# Tuning a minibinder against ribosomal protein uL24

The target is large ribosomal subunit protein uL24 from the TACK group of archaea.

Target sequence: MGRGDGSGQGRALSAHLSDELSSEYGIRSLRVRVGDVVKVMRGSYKGVEGRVLRVYPKEGRLAIEGLNRQNSRGESVPIKVHASKVMLIRLNLEDKLRREKLESLKSRASGTGEGETHG

Starting binder: QEELEELERMLKKVLDPEELRLYFENRDIFEDIRRKYGLSYPDVEDIVIGFLTLAQGNPPNFADEEIKEAVLEVYRLAKERAQQ

Co-folded model of the target and the binder:
Amino acid sequence: MGRGDGSGQGRALSAHLSDELSSEYGIRSLRVRVGDVVKVMRGSYKGVEGRVLRVYPKEGRLAIEGLNRQNSRGESVPIKVHASKVMLIRLNLEDKLRREKLESLKSRASGTGEGETHG
Amino acid sequence: QEELEELERMLKKVLDPEELRLYFENRDIFEDIRRKYGLSYPDVEDIVIGFLTLAQGNPPNFADEEIKEAVLEVYRLAKERAQQ
Repeated sequence: MGRGDGSGQGRALSAHLSDELSSEYGIRSLRVRVGDVVKVMRGSYKGVEGRVLRVYPKEGRLAIEGLNRQNSRGESVPIKVHASKVMLIRLNLEDKLRREKLESLKSRASGTGEGETHG
Repeated sequence: QEELEELERMLKKVLDPEELRLYFENRDIFEDIRRKYGLSYPDVEDIVIGFLTLAQGNPPNFADEEIKEAVLEVYRLAKERAQQ
């Protein structure tokens, strides 16, 4: 199934940024990438923090490192969490294009540099 | 409907057969609680997992009070049913 062909337009999956990240970049939400660190803000696993291992855009869910439970046979099994229940607390900057976009947003949000301040 | 089908598709991926049986035996309780508290199906998914882990003696951390209340209520109702 092709991406962006119209029928699959909901493939991007975003989550809210922490207050720190939101202030730093001047945005409230961002597309989630593998390697981002999130905190679970609601549900049975509220408070868990971990690195995103996989994104499931069609389902709106994430697999988070360390987020597992024991099943009835005592086996550790992974848990997927809806993106609406997590907050981005650290961003994976390995992708140059993402990094460049975020740096541009950071410059706008801080108002750094030029002619901004006199007072 | 589609949201319920998606919930159950996800549960089949993460629950073993014994857990699935327990979920289906109490499906009506989960639906009653969903409607009572006005919960989304993603919230119901959390409640199902919390219920199962509680029933196995491995309770979740219960930091989310609304979810805690729902899980405990499902658990009590399911235990009452099992004792009949």

All structures and binding effects described here are computed, and none has been measured.

## 1. M10R/Q56F

The predicted effect of M10R/Q56F on affinity is detrimental. In the parent, M10 on the binder's first helix lies against target E59 and R61, while Q56 on the third helix only grazes target Q70, N71 and S72. The mutant cannot be placed reliably, so we have no new contacts to inspect. An arginine beside target R61 could be repelled, but the phenylalanine may equally be responsible.

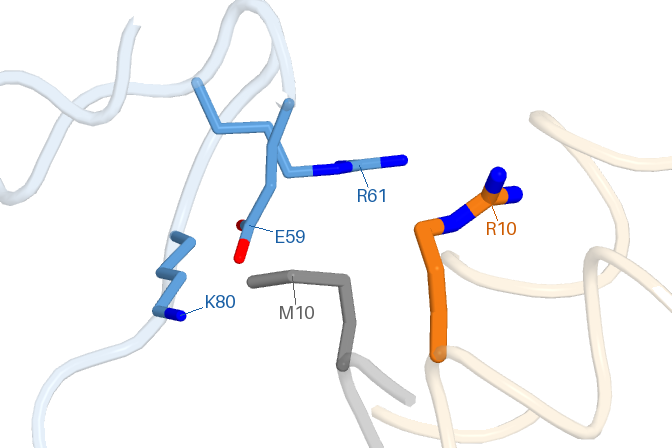
M10R near target E59, R61 and K80, with the old side chain gray, the new one orange and target residues blue. Dashes in these pictures mark polar contacts in a single prediction; a bond that most other predictions lack is treated as absent in the text.

## 2. M10F/I49E

With M10F/I49E, the binder is predicted to rank far above the parent. F10 keeps the contact with target R61 and trades E59 for K80, plausibly because a flat ring lies well against long basic side chains. On the third helix, I49 simply rested on target R69; E49 does so too, but also meets target Y45 and hydrogen-bonds to it.

Elsewhere, binder N61 gains contact with Y45 and loses its hydrogen bond to the target K46 backbone, and binder D43 gives up its salt bridge to target K85. Either change could account for the gain, and both carry forward in the new parent.

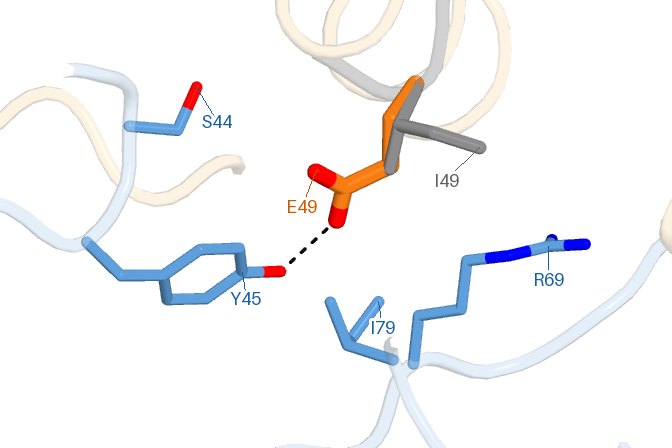
I49E with target S44, Y45, R69 and I79.

## 3. D43S/A63Y

For D43S/A63Y, the prediction is a large loss of affinity. D43, on the binder's third helix, forms a salt bridge with target R42, and A63, in the following loop, sits against target K46. The mutant has no dependable binding mode. Serine cannot supply the charge and tyrosine may crowd the target loop, but we cannot separate the two effects.

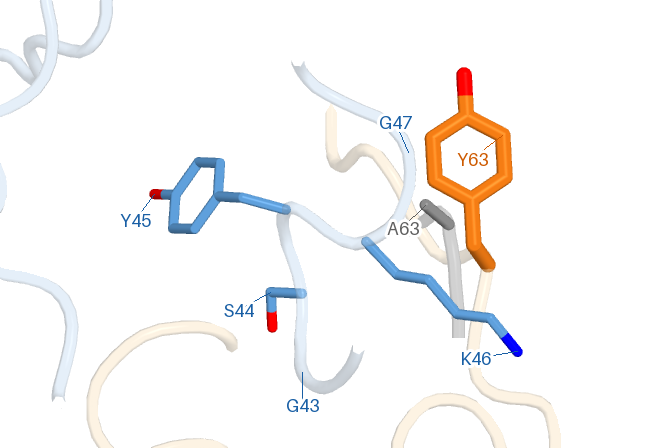
A63Y beside the target stretch from G43 to G47.

## 4. E19I/Q56L

The computed effect of E19I/Q56L on affinity is strongly detrimental. E19, on the binder's second helix, pairs with target R69, lies against N71 and S72, and hydrogen-bonds to the S72 backbone. Binder Q56 also touches S72 in this parent. No convincing complex emerges for the mutant, perhaps because two greasy side chains now face a polar patch, and isoleucine can make neither the salt bridge nor the hydrogen bond.

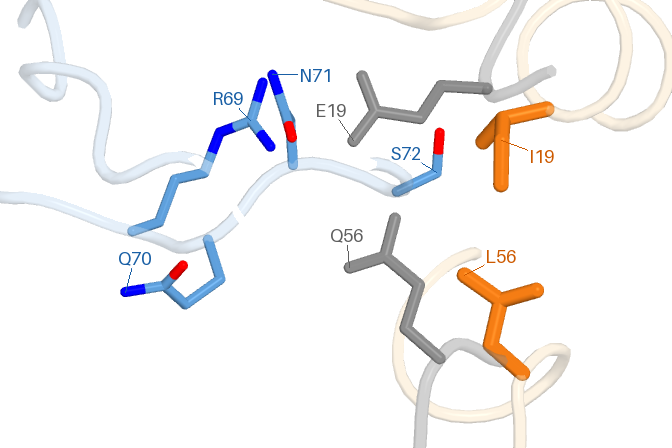
E19I and Q56L with target R69, Q70, N71 and S72.

## 5. E18Q/A63W

With E18Q/A63W, the binder is expected to rank below the parent. On the second helix, Q18 settles against target S72, which E18 only brushed. In the binder's loop, W63 keeps alanine's contact with target K46 and adds Y45. These fuller contacts do not explain the decline, though removing a negative charge near a basic target, or accommodating the large ring, might carry a cost.

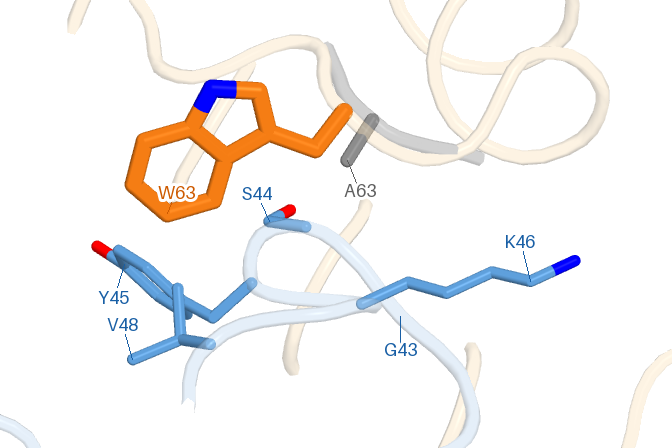
A63W with target G43, S44, Y45, K46 and V48.

## 6. E18K/E19W

For E18K/E19W, the predicted outcome is a steep drop in affinity. Neither new side chain on the second helix holds on to the target, so E19's links to target R69, N71 and S72 are gone.

The damage extends along the binder: F10 leaves target K80, the V14 backbone loses its hydrogen bond to target R69, and D16 loses its bond to the target S72 backbone. Binder N61 does pick up a hydrogen bond to the target S44 backbone. I suspect E19 helps hold this whole edge in place, although the added lysine may also be unwelcome.

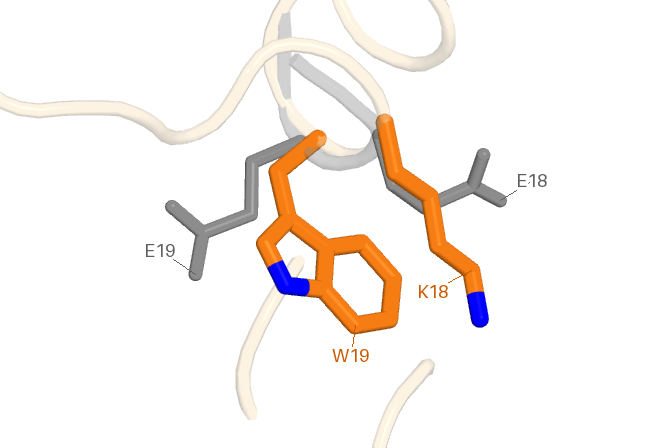
E19W and E18K, with the parent binder laid onto the mutant's pose.

## 7. D16P/E19K

The modelled effect of D16P/E19K on affinity is severely detrimental. D16, in the loop between the binder's first two helices, normally hydrogen-bonds to both the side chain and the backbone of target S72. Proline cannot do this, and K19 puts a positive charge where E19 paired with target R69.

Both new residues lose steady contact and the binder shifts. Its F10, V14 and E49 also lose their respective contacts with target K80, R69 and Y45, as might be expected if an anchor has been released.

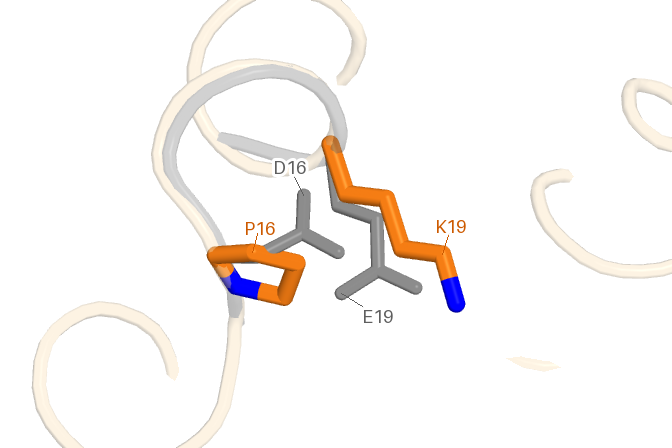
E19K and D16P, with the parent binder superposed on the mutant's pose.

## 8. F10E/A63V

With F10E/A63V, the binder is predicted to fall far below the parent. The changes remove the ring lying on target R61 and K80 and put a branched side chain where alanine meets target K46. The mutant's placement is too uncertain to read. Glutamate looks a natural partner for those basic residues, but it may be a poor substitute for the ring's broad surface, or valine may fit the loop badly.

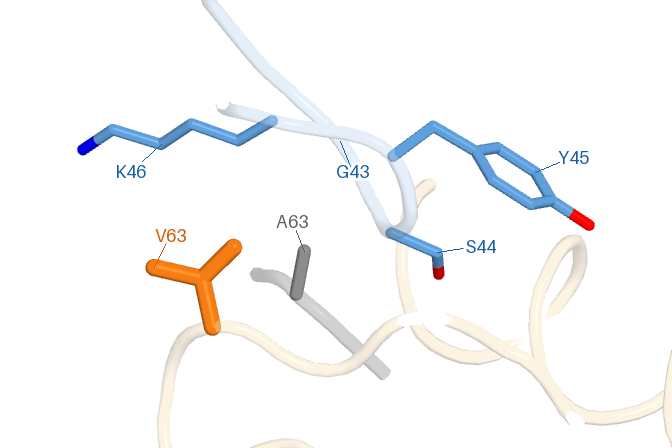
A63V with target G43, S44, Y45 and K46.

## 9. N61Y/I67V

For N61Y/I67V, the prediction is essentially no change in affinity. In the binder's loop, N61 touches target S44 and Y45, whereas Y61 touches Y45 and V48. On the fourth helix, valine preserves isoleucine's contact with target G43. Binder D64, however, loses both its packing and its hydrogen bond with G43. These positions seem to have some latitude, unless gains and losses cancel, and the parent is kept.

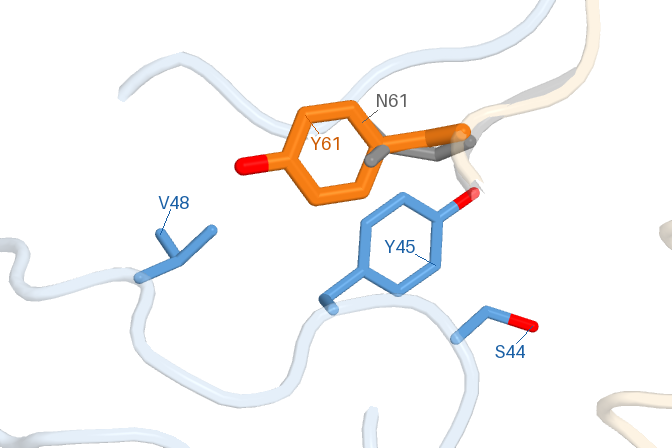
N61Y with target S44, Y45 and V48.

## 10. E45H/E49F

The expected effect of E45H/E49F on affinity is heavily detrimental. Both glutamates lie on the binder's third helix, where E45 forms a salt bridge with target R61, and E49 hydrogen-bonds to target Y45 and lies against R69. The mutant yields no trustworthy pose. A reasonable reading is that this basic surface suits carboxylates better than rings, though we cannot say which replacement matters more.

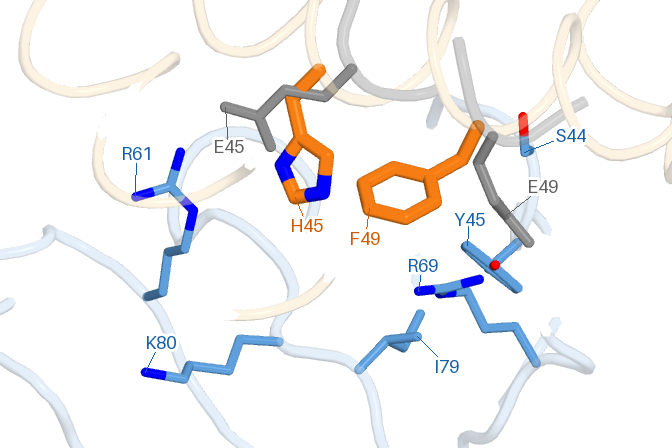
E49F and E45H with target S44, Y45, R61, R69, I79 and K80.

## 11. K13P/E19S

With K13P/E19S, the binder is computed to rank far below the parent. On the first helix, P13 still touches target E59 but cannot form lysine's salt bridge, and proline may disturb the helix too. S19 makes none of glutamate's contacts with target R69, N71 and S72. Binder F10, V14 and D16 lose the same contacts as in mutant 6, which points toward position 19, the change in position common to both.

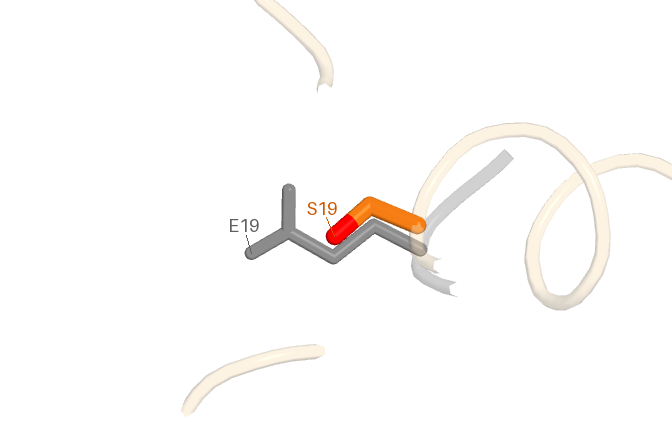
E19S, with the parent binder overlaid on the mutant's pose.

## 12. K13Y/I67P

For K13Y/I67P, the predicted outcome is a large loss of affinity. Tyrosine removes the charge that binder K13 offers target E59, and proline replaces the isoleucine resting on target G43. No reliable complex is found. Since valine appeared tolerable at 67, proline's strain on the fourth helix is a plausible cause, but so is the missing salt bridge.

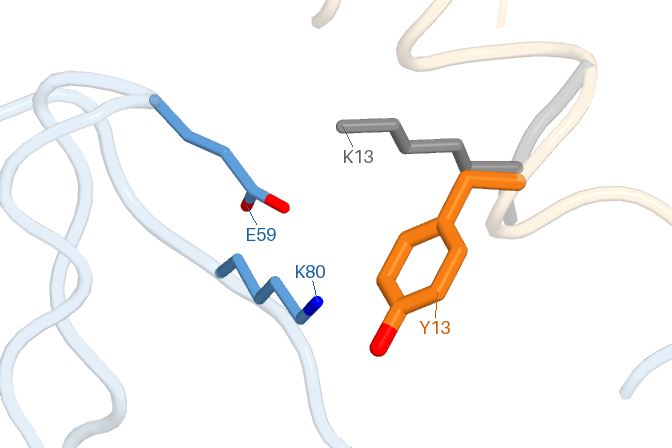
K13Y with target E59 and K80.

## 13. F10E/D64L

The predicted effect of F10E/D64L on affinity is strongly detrimental. The binder again loses its ring against target R61 and K80, this time along with D64, a loop residue that touches target G43 and hydrogen-bonds to its backbone. Again the pose is unresolved. Mutant 9 lost those G43 contacts with no evident penalty, so suspicion falls on F10E, although leucine could bring problems of its own.

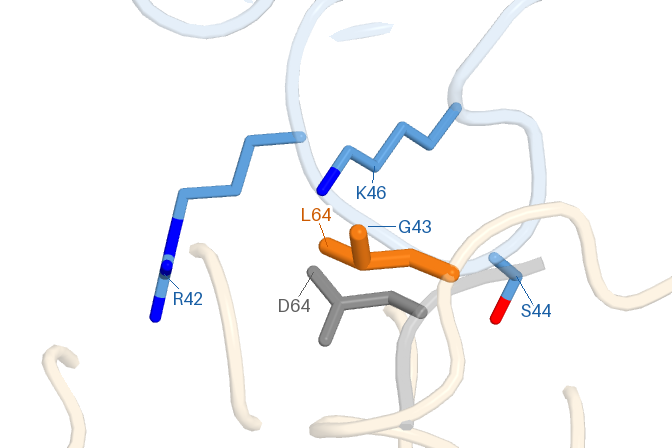
D64L with target R42, G43, S44 and K46, the mutant laid onto the parent's pose.

## 14. V14D/N58R

With V14D/N58R, the binder is expected to rank above the parent. V14, on the first helix, held target R69 only through its backbone. D14 keeps that hydrogen bond and adds salt bridges to target R69 and K80, placing a carboxylate between two positive groups.

In the loop after the third helix, N58 scarcely reached target Q70, while the longer R58 lies against it and forms a hydrogen bond. Binder D64 loses its hydrogen bond to target G43. Both changes make chemical sense, neither is tested alone, and this mutant becomes the parent.

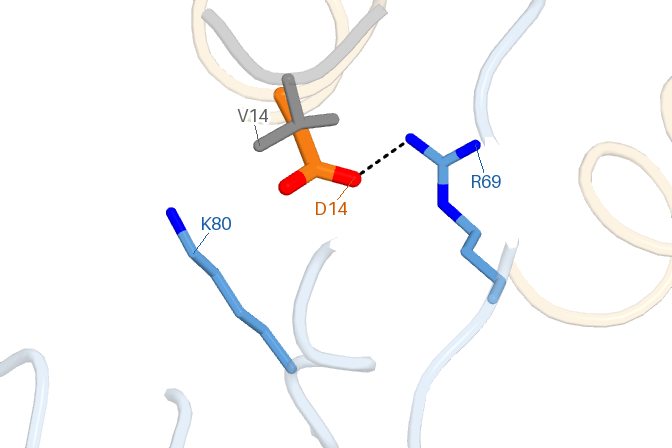
V14D with target R69 and K80.

## 15. K12R/P42I

For K12R/P42I, the prediction is a gain of affinity. Position 12, on the binder's first helix, makes no lasting target contact as lysine or as arginine. Near the start of the third helix, I42 keeps proline's contact with target H82 and its backbone hydrogen bond to target K85, and now packs against K85 as well. That extra nonpolar contact is the more visible explanation, though an indirect effect of R12 remains possible. Both changes pass into the new parent.

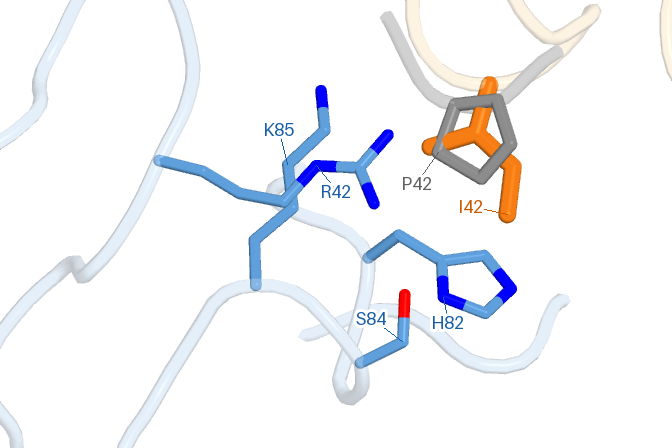
P42I with target R42, H82, S84 and K85.

## 16. R58T/D64F

The computed effect of R58T/D64F on affinity is sharply detrimental. Both changes lie in the loop between the binder's third and fourth helices. T58 loses the contact with target Q70, presumably because it is too short, and F64 leaves target G43 and only skims S44. The ring thus finds little to cover, while the loop gives up a hold on two parts of the target.

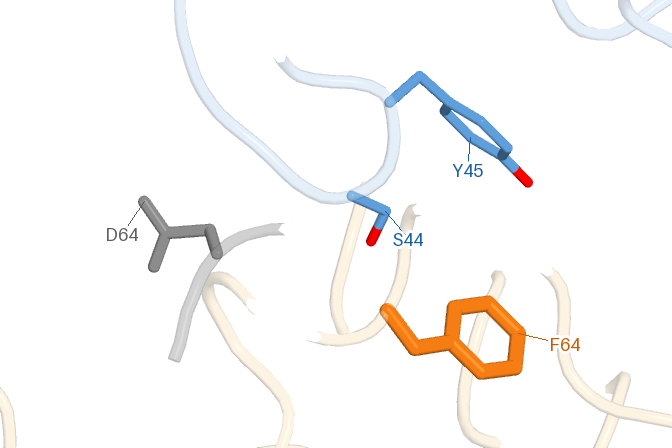
D64F with target S44 and Y45, the parent binder laid onto the mutant's pose.

## 17. E19S/A63M

With E19S/A63M, the binder is predicted to rank far below the parent. S19 barely reaches target S72, and the salt bridge to R69, the contact with N71 and the hydrogen bond to the S72 backbone all disappear.

M63, by contrast, keeps alanine's main-chain hydrogen bond with target S44 and its contact with K46, and spreads onto S44 and Y45. Binder D46 and D64 also gain hydrogen bonds to the backbones of target S44 and G43, respectively. With that side of the interface intact, the loss of E19 is the likelier cause.

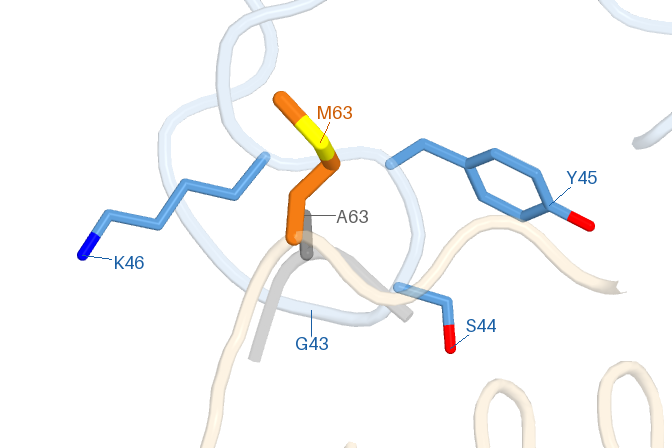
A63M with target G43, S44, Y45 and K46.

## The final design

The best design is mutant 15, which carries M10F/K12R/V14D/P42I/I49E/N58R. It is predicted to bind far better than the starting binder, and its interface is modelled with confidence.

Final binder: QEELEELERFLRKDLDPEELRLYFENRDIFEDIRRKYGLSYIDVEDIVEGFLTLAQGRPPNFADEEIKEAVLEVYRLAKERAQQ

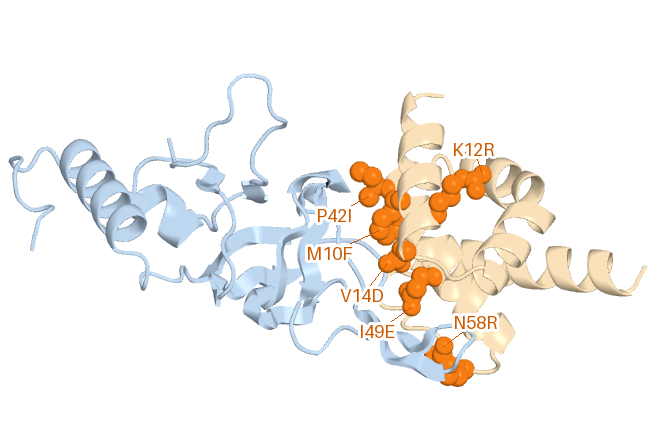
The final complex, with the target pale blue, the binder pale orange and side chains that differ from the start as orange spheres.

## What this target wants

The predictions favor carboxylates placed precisely against a largely basic surface. The best-supported is binder E19, which engages target R69, N71 and S72: every mutant replacing it fares far worse, although each carries a second change. Around it, binder D14 bridges target R69 and K80, and D16 hydrogen-bonds to S72. Along the third helix, binder D43, E45 and D46 pair with target R42, R61 and K85, respectively, while E49 hydrogen-bonds to target Y45.

Nonpolar side chains are favored where they can lie along the target's own: phenylalanine at binder position 10 against R61 and K80, and isoleucine at 42 against H82 and K85. At 58, the preference appears to be for a long polar side chain that reaches target Q70. Each of these arrived with a partner change, so its individual worth is inferred.

The models argue against stripping the interface acids, putting a charge at 10, making 56 or 64 hydrophobic, replacing K13, or introducing proline at 13, 16 or 67. Alanine is the safest choice at 63, where larger residues can add contacts but never appear in an improved mutant. Positions 61 and 67 seem more forgiving, accepting tyrosine and valine together with no predicted benefit or cost.